Engineer: Which part of the target does the binder cover?

Analyst: The target is ribosome hibernation promoting factor from Candidatus Kryptonia, possibly one domain of it. The binder, a nanobody, lies across neighbouring strands and one helix. The strands offer hydrophobic patches alongside charged and polar side chains, and the helix presents several lysines. Every structure and binding outcome discussed here is computed, so none should be read as an experimental finding.

Engineer: These are the starting sequences, each numbered sequentially along its own chain rather than by an antibody scheme.

Target: MAVRITGHHVEMTEQIKNYIEKEVTRLDKFFNGIIDVEVILRQDTKHNHLKEVGIMVKVYEHKLTAKATDQDILKAFDKSLTKVEKQLIKFKDKLKSHR

Starting binder: QVQLVESGGGLVQAGGSLRLSCAASGRTLDIAVMGWFRQAPGKEREFVAAIDLVFDRTYYADSVKGRFTISRDNAKNTVYLQMNSLKPEDTAVYYCAADESFRGSTSSSDWDYWGQGTQVTVSS

Predicted complex (target, then binder):
Amino acid sequence: MAVRITGHHVEMTEQIKNYIEKEVTRLDKFFNGIIDVEVILRQDTKHNHLKEVGIMVKVYEHKLTAKATDQDILKAFDKSLTKVEKQLIKFKDKLKSHR
Amino acid sequence: QVQLVESGGGLVQAGGSLRLSCAASGRTLDIAVMGWFRQAPGKEREFVAAIDLVFDRTYYADSVKGRFTISRDNAKNTVYLQMNSLKPEDTAVYYCAADESFRGSTSSSDWDYWGQGTQVTVSS
Repeated sequence: MAVRITGHHVEMTEQIKNYIEKEVTRLDKFFNGIIDVEVILRQDTKHNHLKEVGIMVKVYEHKLTAKATDQDILKAFDKSLTKVEKQLIKFKDKLKSHR
Repeated sequence: QVQLVESGGGLVQAGGSLRLSCAASGRTLDIAVMGWFRQAPGKEREFVAAIDLVFDRTYYADSVKGRFTISRDNAKNTVYLQMNSLKPEDTAVYYCAADESFRGSTSSSDWDYWGQGTQVTVSS
């Protein structure tokens, strides 16, 4: 599993990077077949107090994407991660049904 | 909570071009993907194109690759579908769609928000 974290106009501390990497590593333990994870952190261009976190997970030949915003960058990440986890669960269920 | 309004449909001769627009309003902060579906009379709604608003990745149905281009205006919560080299087979109602997540699905049931549609008619 490869992990890429990119920040755009966001203060990226080592604490933020370590938290994100830990949570993404947990995804890999939870779901088989994760190839890549991309995380983008942005300052919202219309709302300076809001942070945006986007997450893309490549699993087999599929890409799952989610986005969330919050005043706190880690809360925005947690919300976005929850959305991706829900999509991974639905994806896993579809694979079982295909079989 | 999210409203999508399409515009730009109409009648065009085969080989011609049209540009569709879709404006999103309401609670748009968490919209991660926008795209286009189309439905011809008596047929199921089919995927046309999508753009990932986070990573700017684009996706196209095989039937439109090389002819259609999806793009967005970051300032206006608006996506566009530039349709070139139009064929009579492209005649359909075109629907804008959006969702808070994208799992690479071309199934219309996986998308939560829909516009009312705009008619595109391509005459031979």

Analyst: In the starting model, CDR1 lies along target Lys67 to Thr69, and CDR2 covers the strands around Ile40 and Met56. CDR3 pairs with the strand at Lys63 and Thr65 and reaches the helix from Lys83 to Lys94. This design is the first baseline.

Engineer: Give me a call on Asp30Gly with Tyr59Phe: keep, cut, or indifferent? CDR1 Asp30 hydrogen-bonds to Thr69, side chain and backbone, and forms a salt bridge with Lys83. CDR2 Tyr59 only brushes Lys63.

Analyst: Cut; predicted binding worsens greatly, and the baseline stays. The mutant has no reliably modelled pose, so its new contacts can't be described. A likely factor is that glycine has no side chain to replace Asp30's bonds or charge, though the pair doesn't separate the two effects.

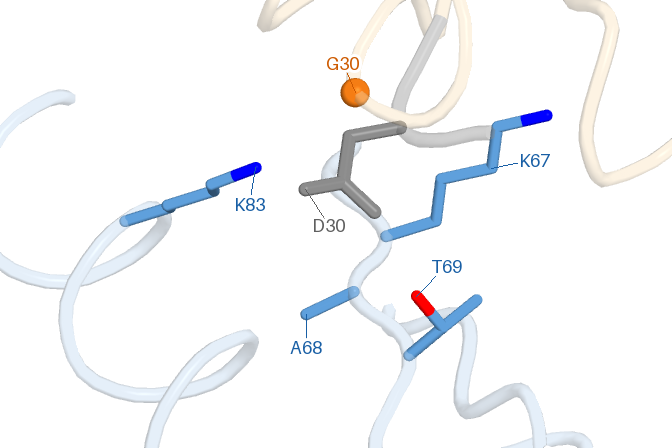
Close-up of Asp30Gly near target Lys67, Ala68, Thr69 and Lys83, with the old side chain gray, the new one orange and the target's residues blue. Throughout, dashed lines are the polar contacts of just the one model drawn; the text counts only contacts that most of the models share.

Engineer: Does Val54Glu plus Arg57Met reduce the binder's affinity for the target? Both are in CDR2. Val54 packs against Gly54, Thr65 and Lys67, and its backbone bonds to Arg42. Arg57 forms a salt bridge with Glu38 but sits near Lys63, a like charge.

Analyst: Yes, the prediction is a large reduction, so neither substitution is carried forward. Again the modelled placement is too uncertain to read contacts from. Perhaps a charged glutamate suits Val54's packing site poorly, but Arg57Met could also contribute.

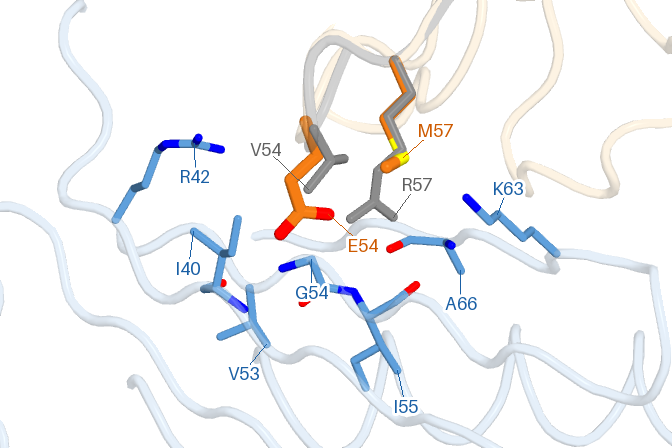
Val54Glu and Arg57Met, laid onto the earlier design's pose, near target Ile40, Arg42, Val53, Gly54, Ile55, Lys63 and Ala66.

Engineer: Is binding to the target enhanced by the Leu29Gln, Val54Met variant? Leu29, in CDR1, touches the target through a backbone hydrogen bond to Lys67. Val54 has the contacts just described.

Analyst: Yes, enhanced, by the prediction, and both substitutions enter the baseline. Gln29 keeps the backbone bond and adds packing on Thr69. Met54 loses the Arg42 backbone bond and the Thr65 contact, but packs on Ile40, Arg42, Glu52, Val53, Gly54 and Lys67. Methionine's longer hydrophobic side chain probably helps it cover more surface, though the gain can't be divided between the two.

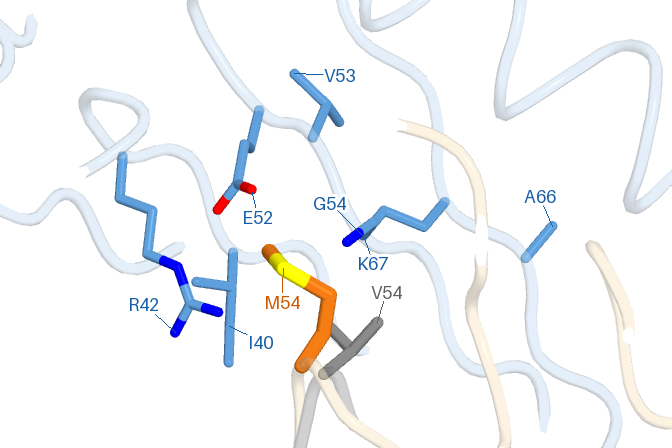
Close-up of Val54Met near target Ile40, Arg42, Glu52, Val53, Gly54, Ala66 and Lys67.

Engineer: Is Gly104Ser something I'd regret ordering, binding-wise? In the baseline, CDR3 Gly104 makes only slight contact with Lys63.

Analyst: No, it is predicted to improve binding by a large margin, and Ser104 joins the baseline. Its side chain hydrogen-bonds to His62 and to the backbone of Lys63, while the two backbones also pair at Lys63. Elsewhere, Glu100 gains a backbone pairing with Lys67, while Asp30 loses its salt bridge with Lys83. The likely reason is the serine hydroxyl, which glycine lacks. As the only substitution, it earns the credit.

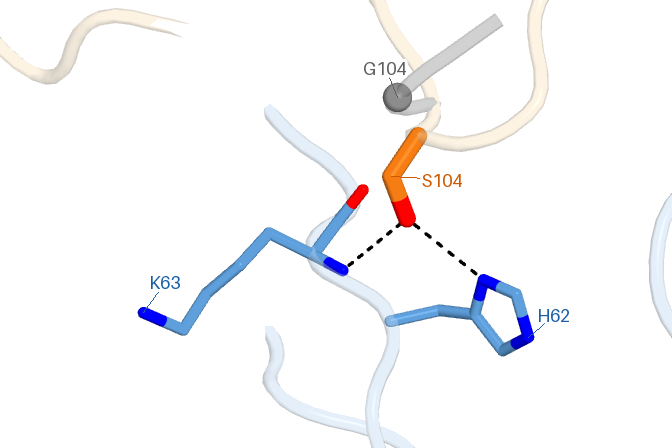
Close-up of Gly104Ser near target His62 and Lys63.

Engineer: Evaluate how Phe55Trp with Ser105Asn affects this binder compared with the baseline. CDR2 Phe55 packs on Glu38, Ile40, Gly54, Ile55 and Met56. CDR3 Ser105 hydrogen-bonds to His62.

Analyst: It probably outperforms the baseline, so both substitutions are kept. Trp55 retains Phe55's packing, adds Thr65 and hydrogen-bonds to Glu38. Asn105 gives up the His62 hydrogen bond but packs on His62 and Phe91, and its backbone bonds to Lys94. Tryptophan is larger than phenylalanine and can hydrogen-bond, which may help, but this mutant can't say which substitution matters more.

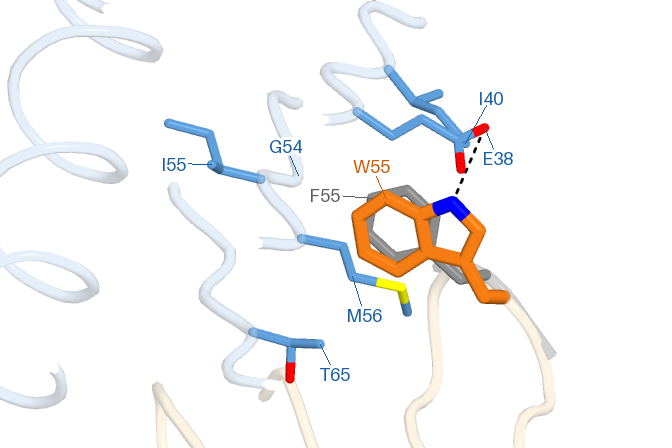
Close-up of Phe55Trp near target Glu38, Ile40, Gly54, Ile55, Met56 and Thr65.

Engineer: Give me a call on Trp55Phe: keep, cut, or indifferent? It reverses one half of that pair, putting Trp55's Glu38 hydrogen bond and broad packing at stake.

Analyst: Indifferent; predicted binding is about flat, and the baseline keeps Trp55. Phe55 loses the Glu38 bond and the Thr65 contact but still packs on Glu38, Ile40, Gly54, Ile55 and Met56. The shared aromatic packing may be what counts here. Tryptophan's extra contacts therefore seem to add little, and Asn105 may account for more of the previous gain, although it was never tested alone.

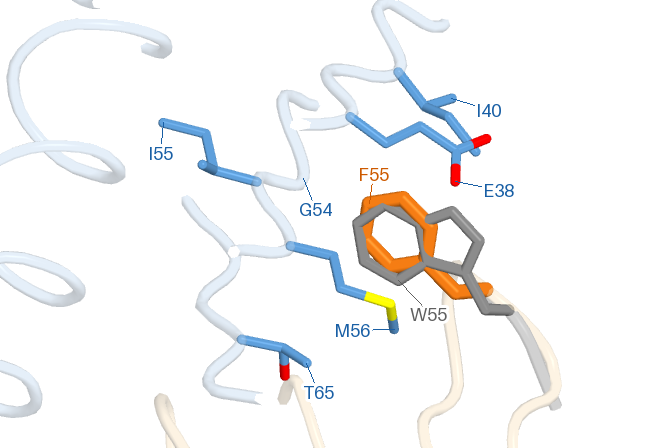
Close-up of Trp55Phe near target Glu38, Ile40, Gly54, Ile55, Met56 and Thr65.

Engineer: Does Asp52Phe reduce the binder's affinity for the target? CDR2 Asp52 has only marginal contact with Met56 and Thr65.

Analyst: Yes, it is predicted to reduce it, and Asp52 stays. Phe52 packs on both Met56 and Thr65, yet contacts disappear nearby: Gln29 with Thr69, Trp55 with Thr65, and Tyr59 with Lys63. Replacing an acid with a hydrophobic side chain may be unfavourable here, but the contacts don't settle why.

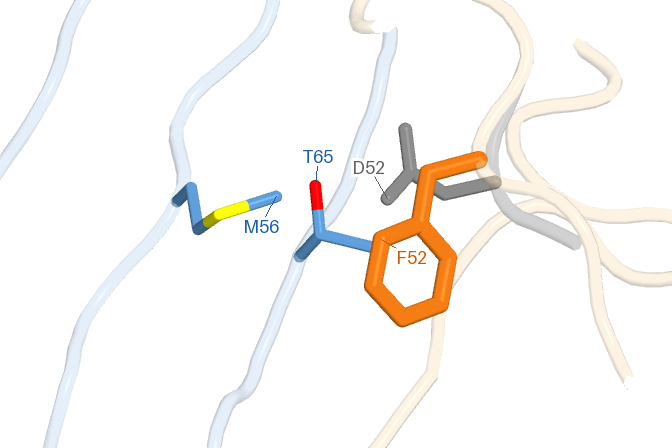
Close-up of Asp52Phe near target Met56 and Thr65.

Engineer: Is binding to the target enhanced by the Arg57Leu variant? In the current baseline, Arg57 packs on Met56 with its positive charge close to Lys63, and no salt bridge with Glu38 is modelled.

Analyst: No, it is essentially unaltered in the prediction, so the baseline keeps Arg57. Leu57 still packs on Met56 and removes the like charge near Lys63. The likely reading is that the preserved packing matters more at this position than the charge.

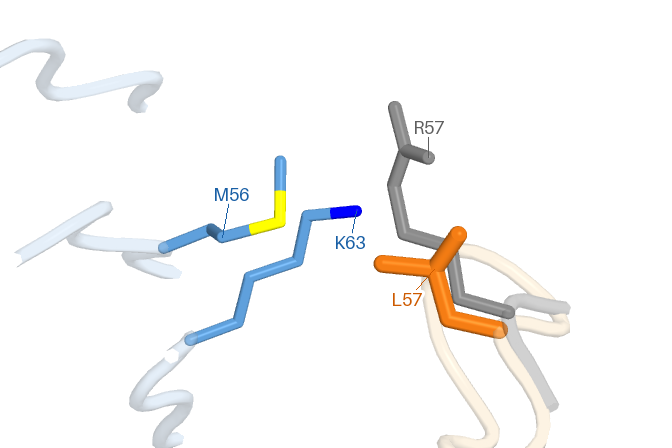
Close-up of Arg57Leu near target Met56 and Lys63.

Engineer: Is Ser101Tyr with Arg103Met something I'd regret ordering, binding-wise? Both are in CDR3. Ser101 packs on Ala66, Lys83 and Gln87, and hydrogen-bonds to Gln87. Arg103 also bonds to Gln87 and packs on Leu64, Gln87, Lys90 and Phe91, despite like charges at Lys90 and Lys94.

Analyst: Probably; binding is predicted to get much worse, and the baseline stands. Tyr101 packs on Lys83 and Gln87, while Met103 packs on Leu64, Lys90 and Lys94. Both hydrogen bonds to Gln87 are gone, which is a plausible cause. Asp110 gains a salt bridge with Lys94, evidently without making up the loss. The pair leaves open which position costs more.

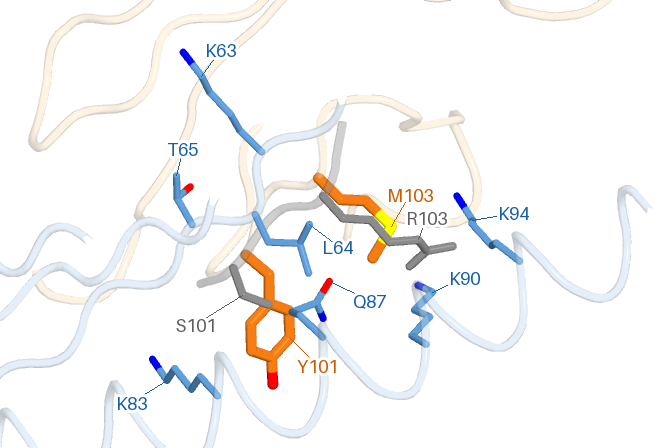
Close-up of Ser101Tyr and Arg103Met near target Lys63, Leu64, Thr65, Lys83, Gln87, Lys90 and Lys94.

Engineer: Evaluate how Ile31Gln with Trp55Leu affects this binder compared with the baseline. CDR1 Ile31 gives a backbone hydrogen bond to Lys67, and Trp55 has the broad contacts already described.

Analyst: It probably underperforms the baseline by a wide margin, so neither is adopted. Gln31 keeps the backbone bond, but Leu55 packs only on Ile40. Gln29 also loses its contacts with Lys67 and Thr69. Leucine lacks an aromatic ring to cover this patch, a likely weakness given that phenylalanine holds up, though Ile31Gln may share the blame.

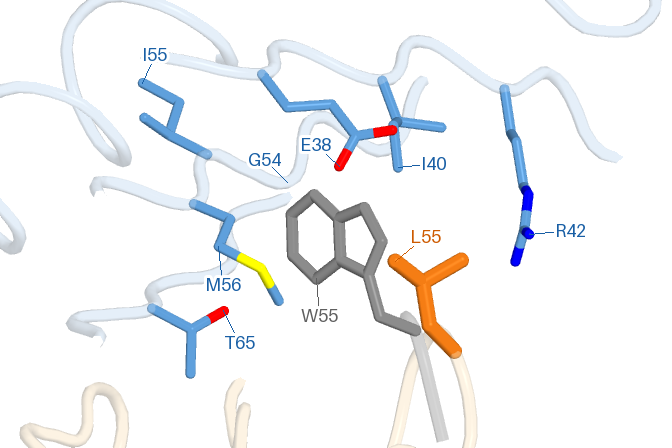
Close-up of Trp55Leu near target Glu38, Ile40, Arg42, Gly54, Ile55, Met56 and Thr65.

Engineer: Give me a call on Asp52Ile with Phe102Tyr: keep, cut, or indifferent? Asp52 still has its marginal contacts, and CDR3 Phe102 pairs backbone to backbone with Thr65.

Analyst: Cut; predicted binding worsens, and the baseline is unchanged. Ile52 packs on Thr65, and Tyr102 keeps the backbone pairing while packing there too. Meanwhile Trp55 loses Thr65, Tyr59 loses Lys63, and framework Asn77 loses its hydrogen bond to Lys46. Losing the acid at position 52 may again be unfavourable, but Phe102Tyr isn't ruled out.

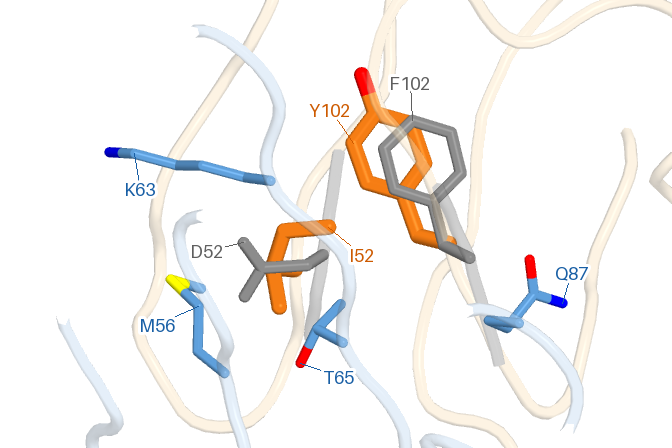
Close-up of Asp52Ile and Phe102Tyr near target Met56, Lys63, Thr65 and Gln87.

Engineer: Does Asp30Thr plus Ser101Gly reduce the binder's affinity for the target? Asp30 now hydrogen-bonds to Thr69's side chain and backbone. Ser101 packs on Ala66, Lys83 and Gln87, with a hydrogen bond to Gln87.

Analyst: Yes, by a large predicted margin, so both original residues remain. No dependable pose emerges from which to describe new contacts. Threonine is polar but lacks aspartate's charge, and glycine can't supply serine's side-chain bond. Either loss could matter.

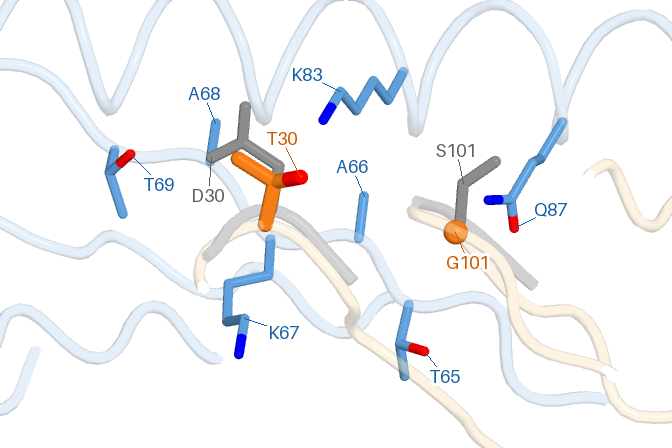
Close-up of Asp30Thr and Ser101Gly near target Thr65, Ala66, Lys67, Ala68, Thr69, Lys83 and Gln87.

Engineer: Is binding to the target enhanced by the Asp52Tyr, Met54Ser variant? Asp52 barely makes contact, while Met54 packs on Ile40, Arg42, Glu52, Gly54 and Lys67.

Analyst: No, it is strongly diminished in the prediction, and the baseline holds. The modelled pose is too unsure to assign contacts. Serine is probably too short and polar to replace methionine's packing, but the tyrosine could be just as responsible.

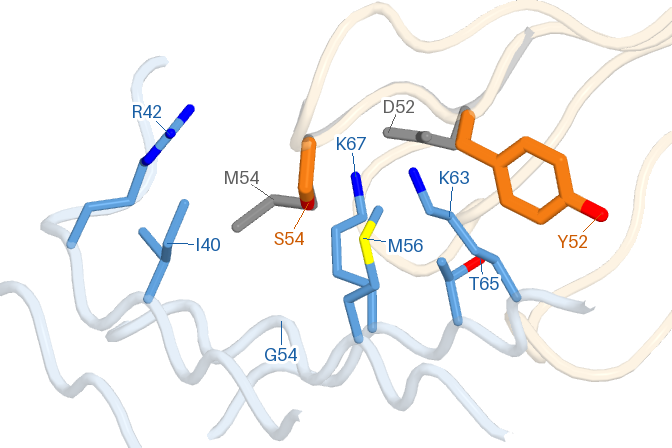
Asp52Tyr and Met54Ser, laid onto the earlier design's pose, near target Ile40, Arg42, Gly54, Met56, Lys63, Thr65 and Lys67.

Engineer: Is Ser104Arg with Ser107Ala something I'd regret ordering, binding-wise? Ser104 bonds to His62 and Lys63 as before. CDR3 Ser107 only grazes Lys94.

Analyst: Probably; binding is predicted to become far worse, and both serines stay. The mutant's position on the target isn't predicted with confidence. A large, positive arginine beside Lys63 is a likely problem, although the alanine substitution came with it.

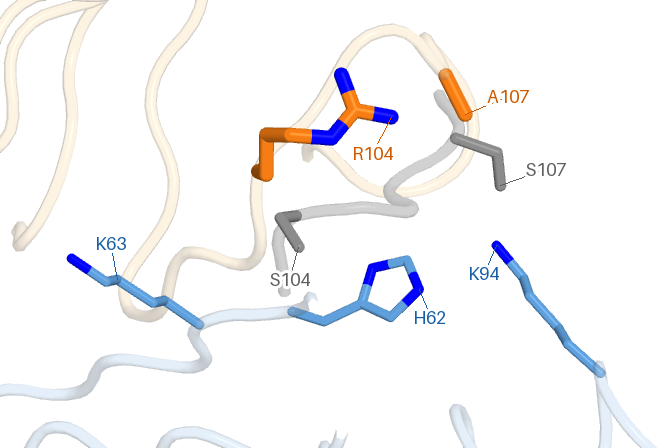
Close-up of Ser104Arg and Ser107Ala near target His62, Lys63 and Lys94.

Engineer: Evaluate how Gln29Ser with Ser101Glu affects this binder compared with the baseline. Gln29 has its backbone bond to Lys67 and packs on Thr69. Ser101 has the Gln87 hydrogen bond and its surrounding packing.

Analyst: It probably falls far short of the baseline, which is retained. Ser29 keeps the backbone bond but loses Thr69. Glu101 packs only on Gln87, without the hydrogen bond, and Glu100 loses its backbone pairing with Lys67. The missing Gln87 bond may contribute, but the two substitutions can't be separated.

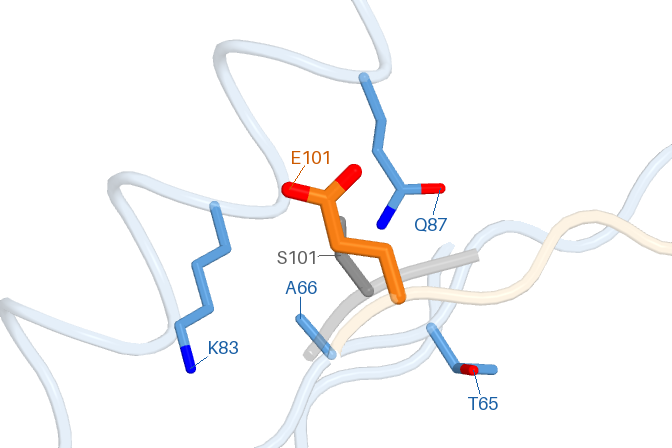
Close-up of Ser101Glu near target Thr65, Ala66, Lys83 and Gln87.

Engineer: Give me a call on Asp30Ser with Ser107Arg: keep, cut, or indifferent? Asp30 holds Thr69 through two hydrogen bonds, and Ser107 hardly meets Lys94.

Analyst: Cut; predicted binding worsens greatly, and neither enters the baseline. Ser30 has only faint contact with Lys67 and Lys83, with no bond to Thr69. Arg107 packs on Lys94 but brings a like charge. Both substitutions make the binder more positive beside target lysines, a plausible shared fault.

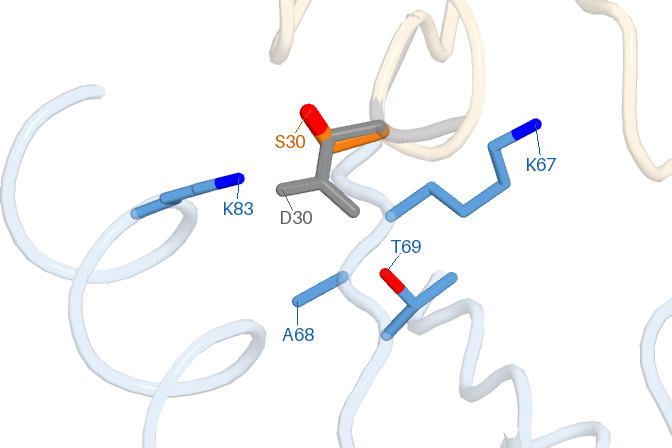
Close-up of Asp30Ser near target Lys67, Ala68, Thr69 and Lys83.

Engineer: Does Asp52Leu reduce the binder's affinity for the target? This one changes Asp52 alone, with its slight contacts to Met56 and Thr65.

Analyst: Yes, the predicted reduction is large, and Asp52 remains. Leu52 touches the same two residues just as lightly. Trp55 loses packing on Glu38, Tyr59 on Lys63, and Ser101 on Lys83. Swapping the acid for a hydrophobic side chain may be the trouble, but these contacts don't explain so large a drop.

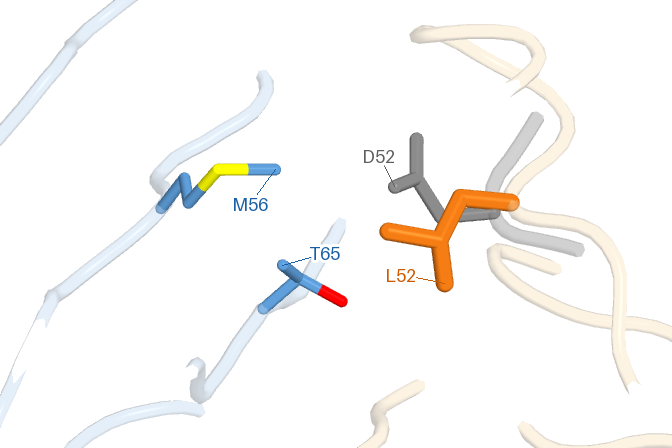
Close-up of Asp52Leu near target Met56 and Thr65.

Engineer: Is binding to the target enhanced by the Ser101Asn, Arg103Tyr variant? Both old residues hydrogen-bond to Gln87, and Arg103 also packs across Leu64, Gln87, Lys90 and Phe91.

Analyst: No, it is predicted to be greatly diminished, so the baseline stays. Asn101 packs only on Gln87, while Tyr103 packs on His62, Leu64, Phe91 and Lys94. Both Gln87 hydrogen bonds vanish, a likely contributor, and Glu100 loses contacts with Lys67 and Lys83. The shares of the two substitutions remain unknown.

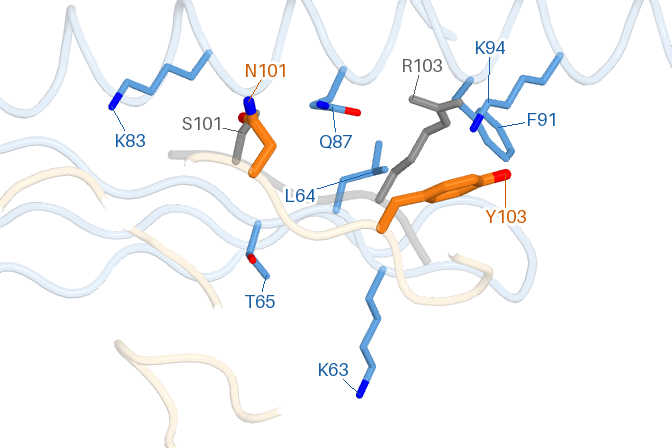
Close-up of Ser101Asn and Arg103Tyr near target Lys63, Leu64, Thr65, Lys83, Gln87, Phe91 and Lys94.

Engineer: Where does that leave the best design?

Analyst: It is the baseline carrying Leu29Gln, Val54Met, Phe55Trp, Gly104Ser and Ser105Asn, predicted to bind far better than the start.

Final binder: QVQLVESGGGLVQAGGSLRLSCAASGRTQDIAVMGWFRQAPGKEREFVAAIDLMWDRTYYADSVKGRFTISRDNAKNTVYLQMNSLKPEDTAVYYCAADESFRSNTSSSDWDYWGQGTQVTVSS

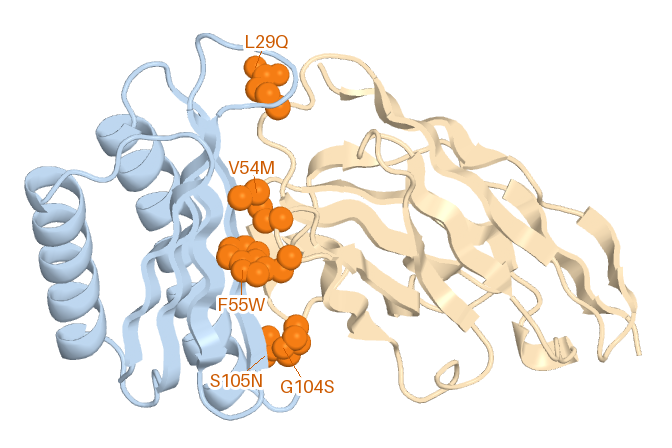
The whole final complex, with the target pale blue, the binder pale orange and the side chains that differ from the start shown as orange spheres.

Engineer: What does this target want from a binder?

Analyst: The predictions favor a small hydroxyl side chain at 104, where serine meets His62 and Lys63. That is the clearest lesson, because Gly104Ser was tested alone. They also favor an aromatic residue at 55 over the strand patch, with tryptophan and phenylalanine about equal, and a long hydrophobic one at 54. Position 57 tolerates arginine or leucine, both of which pack on Met56.

Keep aspartate at 30, facing Thr69 and Lys83; glycine, threonine and serine all came out far worse, though always with a partner. Keep aspartate at 52 too. Phenylalanine and leucine each did worse there alone, even though its direct contacts are slight. Serine at 101 and arginine at 103 look best left in place to hold Gln87, but no substitution at either was isolated. Glutamine at 29 and asparagine at 105 belong to favorable pairs, so their own value is less certain.

Avoid adding positive charge near Lys63 or Lys94, a caution that rests on paired substitutions. Avoid judging a substitution by added packing alone: Asp52Phe gained contacts and was still predicted to bind worse.